# Fitting a nanobody to a bacterial DUF1499 protein

A phenylalanine in a loop, directly after a leucine and a valine, was the most distinctive residue of this site. It belonged to a bacterial DUF1499 domain-containing protein, the target for a nanobody of 126 residues.

Target sequence: MRDLPPCPATPNCVSTQAVRSRQRMDPIPYAGPLRAARARMLAVLQALPRTRIVEEGADVLRAECHSLVFRFVDDVEIRFDDTAKLIHFRSASRLGRSDFGVNRERMDHLRKAFLGGS

Starting nanobody: EVQLLESGGGLVQAGDSLRLSCAASGRTFNTYAYGWFRQAPGKEREFVAAISSRGDSTYYADSVKGRFTISRDNAKNTVYLQMNSLKPEDTAIYYCAAESRITYNGGSTKDYKGYWGQGTQVTVSS

Predicted starting complex, target first:
């Protein structure tokens, strides 16, 4: 599995691989084959509002979450570690410093939907 | 719901300054991001500027960067666009826009909404 891009110092990024504790989140565990976990996460991402899938790879999903009216874009990257059976992720805003907790809230939501929705 | 009313448009000469105001009415001015778009005749509506709900982040189109400044006054529920060094190319109808903060915690993402004003004309003569 390739590493996720690092978070900048700004409080508008969360990642399972973040060095700063304020930006860090736990990976999402999965059971069964990678292809099934990937399909489930893809479905969860596609159910998010204003979210466009921009890459579908064997062990990676990338999405963009767009503001309704303005030029705010949040980038979501999901990577699957099939050896460890862990989903790593990064959610980060392109613009500004504060995200008002949106990136963490989004990933908490995705975790709940992935683990509880199936 | 937010209702938006723009004002401050008019006819000015190139090089002049003009300040647009957007009065917002509704329950939750402080929770919305605000911004400005413009539309010249025969052109698509284009983004001009935005300010976050807390006011700590601003963004500008390249064509106006350094000349225009967006600000907000939470006490007056008003967003401003200060336009300096105006050019004939800035001639357009200017629209105020508002966007609610998306939330994932309420179990519904359908409350994520955008609102538009009716616009105010700015005309810059050479």
């Amino acid at each position: 599995m390739r590493d996720l891009p690092p978070c900048p110092a700004t409080p508008n990024c969360v990642s399972t691989q973040a060095v700063r504790s304020r930006q860090r989140m736990d990976p999402i565990p999965y059971a069964g084959p990678l292809r099934a976990a990937r399909a489930r996460m893809l479905a969860v991402l596609q159910a998010l509002p204003r979210t466009r899938i921009v890459e579908e790879g064997a062990d990676v999903l990338r999405a963009e979450c767009h503001s309704l009216v303005f030029r705010f874009v949040d980038d979501v990257e999901i990577r699957f570690d099939d050896t460890a059976k862990l989903i790593h992720f990064r959610s980060a805003s392109r613009l500004g410093r504060s995200d008002f907790g949106v990136n963490r809230e989004r990933m908490d939501h995705l975790r709940k939907a992935f683990l509880g929705g199936s | 719901e937010v209702q938006l009313l723009e004002s401050g448009g008019g006819l000015v000469q190139a090089g002049d300054s003009l300040r647009l105001s957007c009065a917002a009415s509704g329950r939750t001015f402080n929770t919305y991001a605000y911004g400005w778009f413009r539309q010249a005749p025969g052109k698509e509506r284009e983004f001009v500027a935005a300010i976050s709900s807390r006011g700590d982040s601003t963004y500008y189109a390249d064509s106006v960067k350094g000349r225009f400044t967006i600000s907000r006054d939470n006490a007056k529920n008003t967003v401003y666009l200060q336009m300096n060094s105006l050019k004939p190319e800035d001639t357009a109808i200017y629209y105020c826009a508002a966007e609610s903060r998306i939330t994932y915690n309420g179990g519904s993402t359908k409350d994520y909404k955008g609102y538009w004003g009716q616009g105010t004309q700015v005309t810059v003569s050479s």

Every structure and every change in binding described here was predicted by computation, not measured. Each round made one substitution in the template, the best design up to that point. Residues are numbered sequentially along each chain, not by an antibody scheme.

## The CDR2 and CDR3 loops

Round 1 tried T103P in CDR3, which lowered predicted affinity relative to the starting template. Neither version could be placed on the target with confidence, so no contacts explained the difference. The threonine stayed.

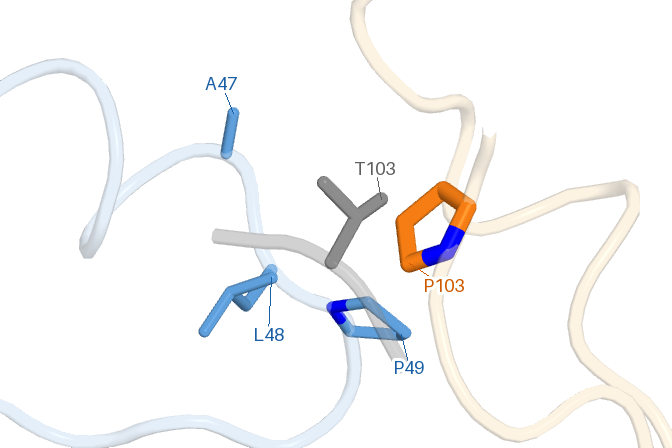
T103P near target A47, L48 and P49, with the old binder laid onto the new pose, the old side chain gray, the new one orange and target residues blue. Throughout, dashed lines are the polar contacts of just the one model drawn; some don't hold up in repeat predictions, and the text doesn't count them.

In round 2, S52I in CDR2 gave a binder predicted to be tighter than the template. The nanobody now took up a credible pose, with its new isoleucine against target F72. A branched hydrocarbon suits an aromatic face better than a small hydroxyl does, which may have helped settle the complex. S52I was carried forward.

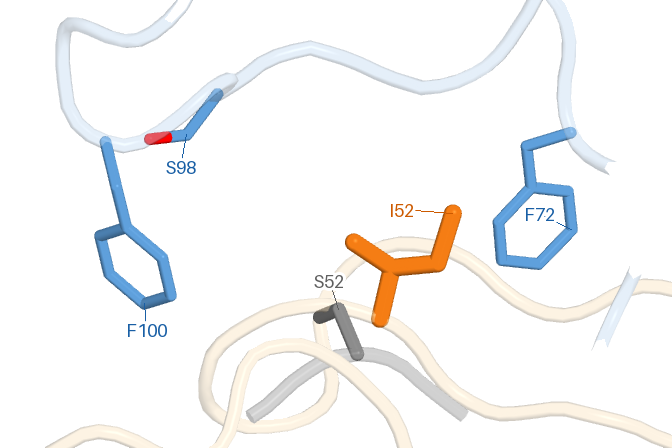
S52I with target F72, S98 and F100.

Round 3 assessed Y112D in CDR3, and the binder was predicted to outperform the template. The tyrosine had rested against target R50, S67 and L68 and hydrogen-bonded to the L68 backbone. Aspartate kept both interactions with L68 and formed a salt bridge with R50, as did the neighboring binder residue D111. Pairing the arginine's positive charge probably outweighed the loss of the ring. Y112D joined S52I in the template.

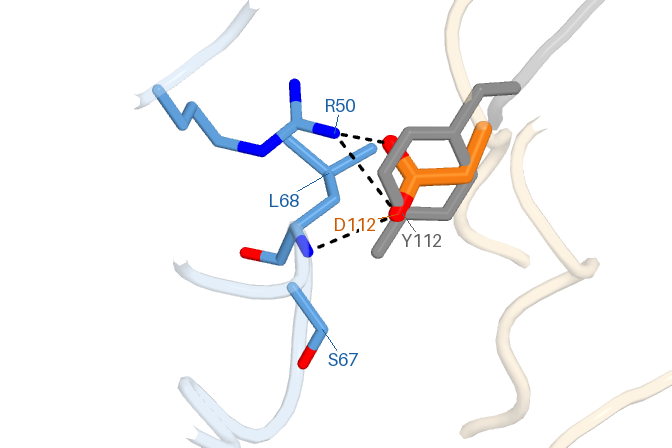
Y112D with target R50, S67 and L68.

The verdict on Y59G, in round 4, was greatly reduced predicted binding. This CDR2 tyrosine had lain against target F72 and L95 and hydrogen-bonded to the backbone of G96, whereas glycine made no lasting contact. Binder Y32 also left target F72, and binder S53 left target F100, although binder A50 gained a contact with F72. Tyrosine seemed well suited here because it offered both a packing surface and a polar group.

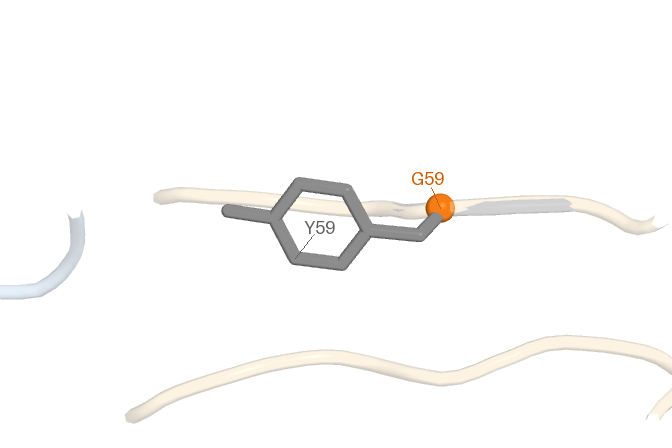
Y59G, with the old binder laid onto the new pose and no target residue close enough to draw.

## The base of CDR3 and the edge of CDR2

With the template as the baseline, A98K in round 5 lowered predicted affinity. Alanine and lysine alike only grazed target V69 and F70 from this CDR3 position. The differences appeared in CDR2, which gained contacts with target L95, R97 and S98, while binder S53 lost target F100 and binder Y59 lost its hydrogen bond to target G96. A long, charged side chain beside a hydrophobic loop may have shifted the whole fit.

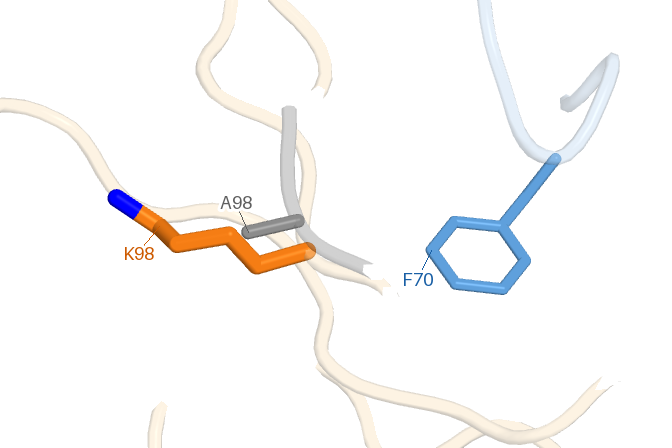
A98K with target F70.

In round 6, D56H in CDR2 gave a binder expected to be looser than the template. Neither side chain held a steady contact with the target. Elsewhere, binder Y32 came away from target F72 and F100, and binder S53 traded its contact with F100 for a hydrogen bond to the backbone of target S98. The cost therefore appeared to be indirect, through poorer packing on the two phenylalanines.

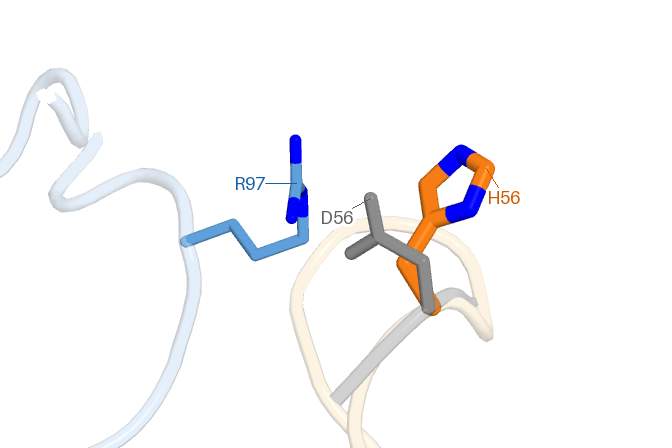
D56H with target R97.

Round 7 assessed G114L in CDR3, and the modelled binder fell far short of the template. Glycine had only brushed target L68 and V69, while leucine packed against V69. However, binder E99 lost its own packing on V69 and its hydrogen bond to target S67, leaning on L68 instead, and binder D112 lost its bond to the L68 backbone. The added bulk seemed to gain one contact by displacing more useful ones.

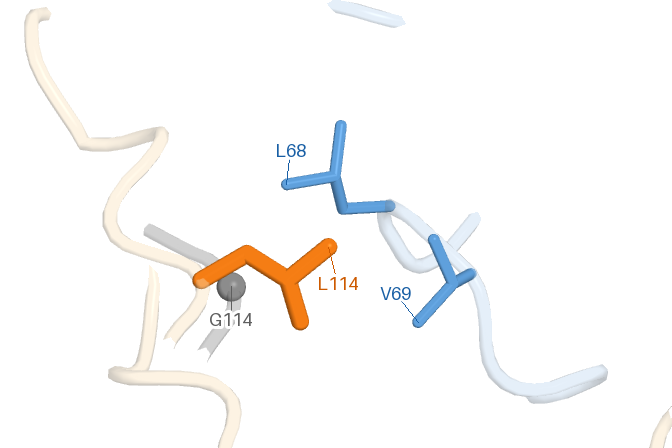
G114L with target L68 and V69.

For E99I in round 8, the verdict was sharply reduced predicted binding. This CDR3 glutamate had hydrogen-bonded to target S67 and to the backbone of L68 and V69, while lying against V69 and F70. With isoleucine, no reliable pose remained. Even a loop of greasy side chains has a polar backbone, and this one probably needed a hydrogen-bonding partner, a role that isoleucine's side chain could not fill.

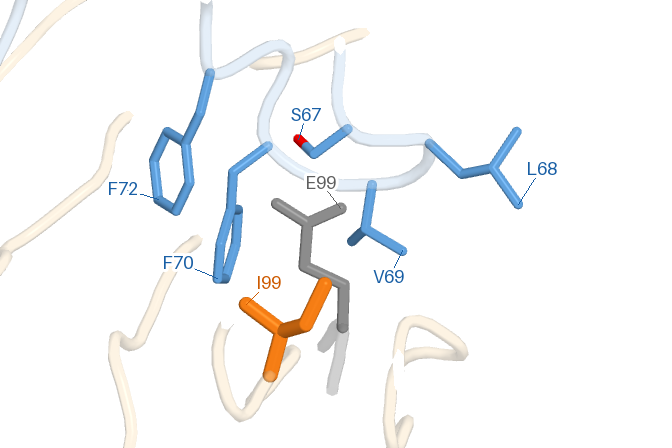
E99I with target S67, L68, V69, F70 and F72.

Round 9 tried D56G in CDR2, which kept predicted affinity about level with the template. Glycine, like aspartate, had no persistent target contact, and binder D111 lost its salt bridge to target R50 at no evident cost. The aspartate at 56 thus looked dispensable, suggesting that the earlier penalty came from adding histidine. The template remained S52I+Y112D.

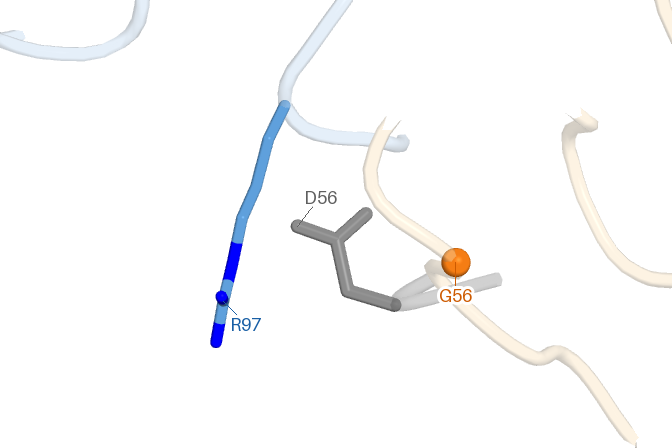
D56G with target R97.

## CDR3 around target P49 and L68

In round 10, T109Y gave a binder computed to be tighter than the template. Both threonine and tyrosine sat against target P49, but an aromatic ring offers a proline a broader surface, which may explain the gain. The contacts alone did not explain it, since binder D111 lost its salt bridge to target R50 and binder D112 its hydrogen bond to target L68. The template became S52I+Y112D+T109Y.

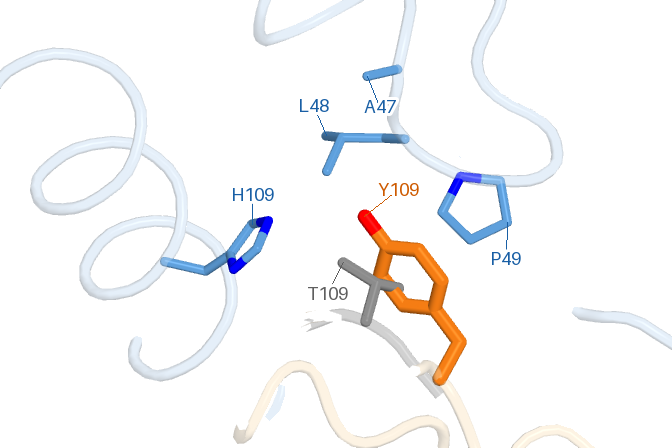
T109Y with target A47, L48, P49 and H109.

Round 11 assessed K113E, and the binder was predicted to underperform the template. Either residue merely skimmed target L68. Binder D112 gained packing on L68, but binder Y104 lost its contact with target L48 and its hydrogen bonds to target E105 and R106. A third consecutive acidic residue, after binder D111 and D112, may have reshaped CDR3 through charge repulsion.

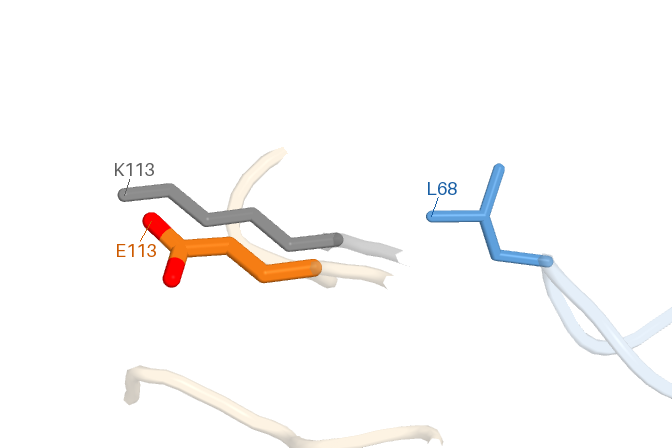
K113E with target L68.

The verdict on I102L, in round 12, was reduced predicted binding. Isoleucine had rested on target P49, whereas leucine made only glancing contact with target R50 and E105. Binder Y104 again lost its hydrogen bonds to target E105 and R106. Because the two side chains have the same size and differ in branching, shape appeared to matter here as well as hydrophobicity.

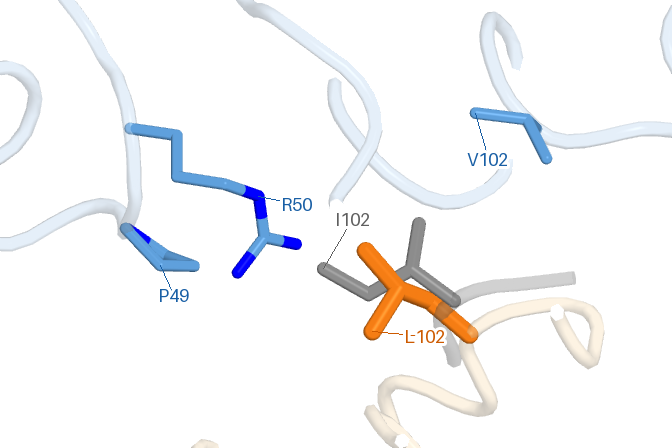
I102L with target P49, R50 and V102.

Against the same template, I102G in round 13 lowered predicted affinity. Glycine gave up target P49 and scarcely reached target E105. Binder Y104 lost its packing on target L48 and its bond to R106, and binder Y59 came off target F72. New contacts from binder E99 and Y109 did not compensate. Taken with the leucine result, this suggested that isoleucine both covered the proline and braced the loop carrying Y104.

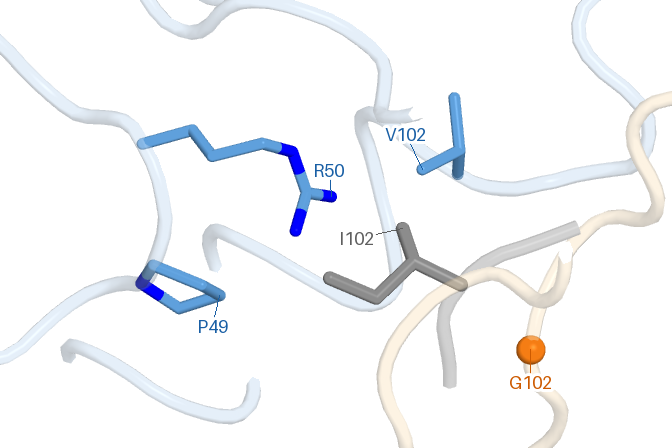
I102G with target P49, R50 and V102.

In round 14, G114D gave a binder predicted to be far looser than the template. Glycine had sat just within reach of target L68 and V69, but with aspartate the nanobody could no longer be placed confidently. A hydrophobic and a charged replacement had now both fared badly, so the position probably lacked room for them or needed a backbone shape that favors glycine.

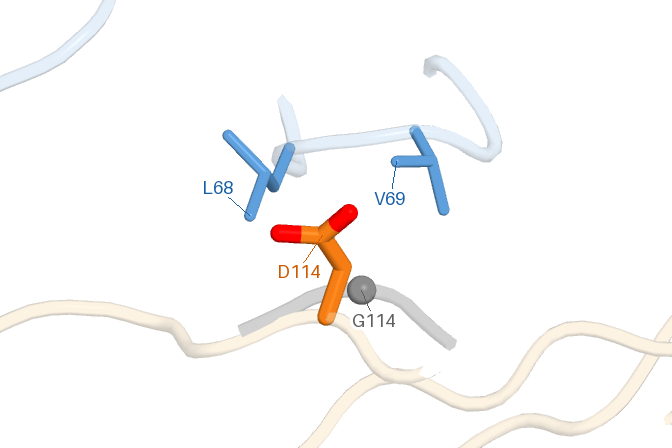
G114D with target L68 and V69.

Round 15 assessed Y109I, and the modelled binder performed much like the template. Isoleucine kept the contact with target P49 and added one with target H109, while binder D111 reached P49 and regained its salt bridge to target R50. These extra contacts brought no clear advantage, so tyrosine stayed. A ring was apparently unnecessary, and what both residues offered over threonine was more nonpolar surface.

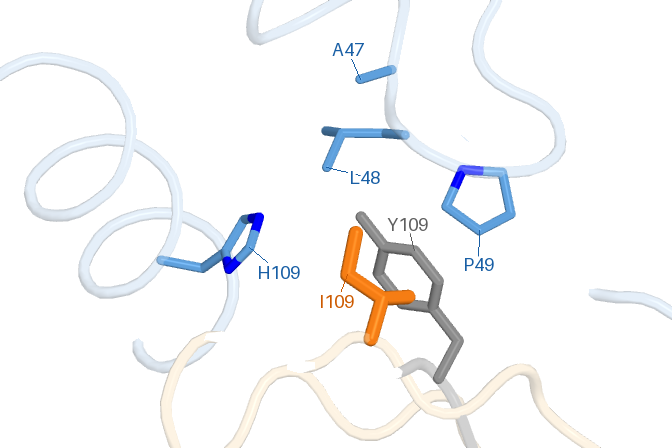
Y109I with target A47, L48, P49 and H109.

## The patch around target F100

For R101M in CDR3, the verdict of round 16 was reduced predicted binding. Arginine and methionine both lay against target F100 and V102, so the contacts did not account for the drop. One possibility was that arginine's positive charge interacted favorably with the F100 ring or with the nearby target acids D99 and E105.

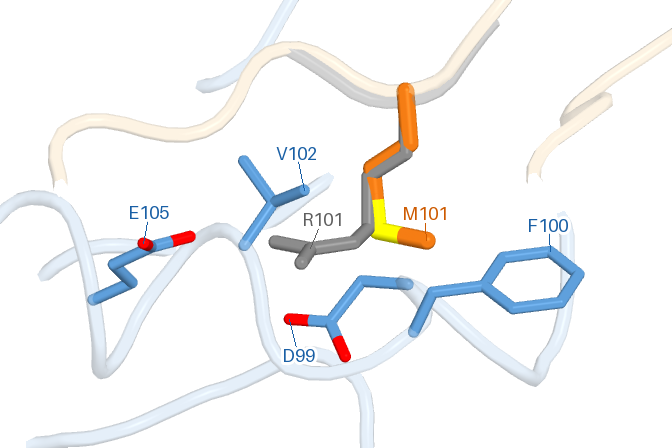
R101M with target D99, F100, V102 and E105.

Round 17 tried Y32G in CDR1, which lowered predicted affinity relative to the template. The tyrosine had spanned target F72, D99 and F100, and glycine held none of them. Binder Y104 also lost its contact with target L48 and the hydrogen bond from its backbone to target E105. The large ring probably bridged the two phenylalanines and helped support CDR3.

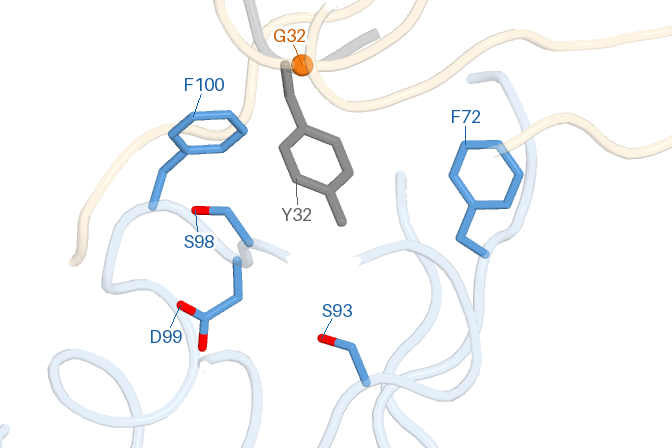
Y32G with target F72, S93, S98, D99 and F100.

## The whole interface

The best design overall was S52I+Y112D+T109Y. Its predicted binding was far better than that of the starting nanobody, although its interface was modelled with only moderate confidence.

Final nanobody: EVQLLESGGGLVQAGDSLRLSCAASGRTFNTYAYGWFRQAPGKEREFVAAIISRGDSTYYADSVKGRFTISRDNAKNTVYLQMNSLKPEDTAIYYCAAESRITYNGGSYKDDKGYWGQGTQVTVSS

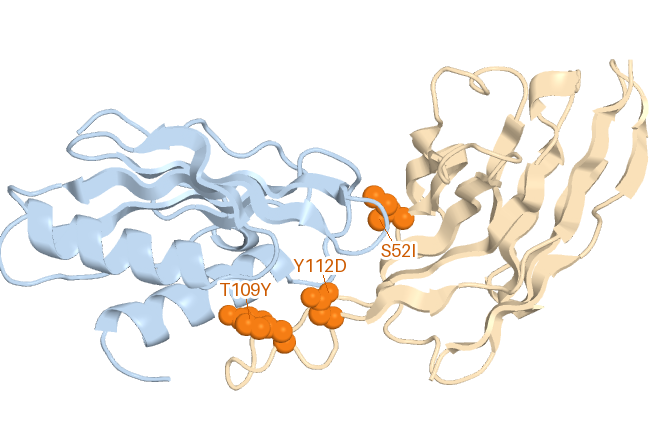
The final complex, with the target pale blue, the binder pale orange and the side chains that differ from the start as orange spheres.

The predictions favored a binder that met both the side chains and the backbone of the target's hydrophobic loop. Target F70, the distinctive phenylalanine, was surrounded by binder A33, F37, F47, A50 and A97, while binder F37 and W116 covered target V69, though none of these positions was varied. Binder position 99 called for glutamate to hydrogen-bond to the loop, with alanine at 98 and glycine at 114 leaving room beside it.

Across target F72 and F100, the predictions favored binder isoleucine at 52, tyrosines at 32 and 59, and arginine at 101. Around target P49 and R50, they favored binder isoleucine at 102, a sizable hydrophobic side chain at 109 and aspartate at 112. Binder Y104 was never substituted, but predicted binding fell in each round that loosened its contacts with the target helix bearing E105 and R106.

The changes to avoid in the binder, on these predictions, were replacing the glutamate at 99 with a hydrocarbon, adding bulk or charge at 98 or 114, and stripping the contact tyrosines to glycine. Histidine at 56, methionine at 101, leucine or glycine at 102, proline at 103 and glutamate at 113 were also disfavored.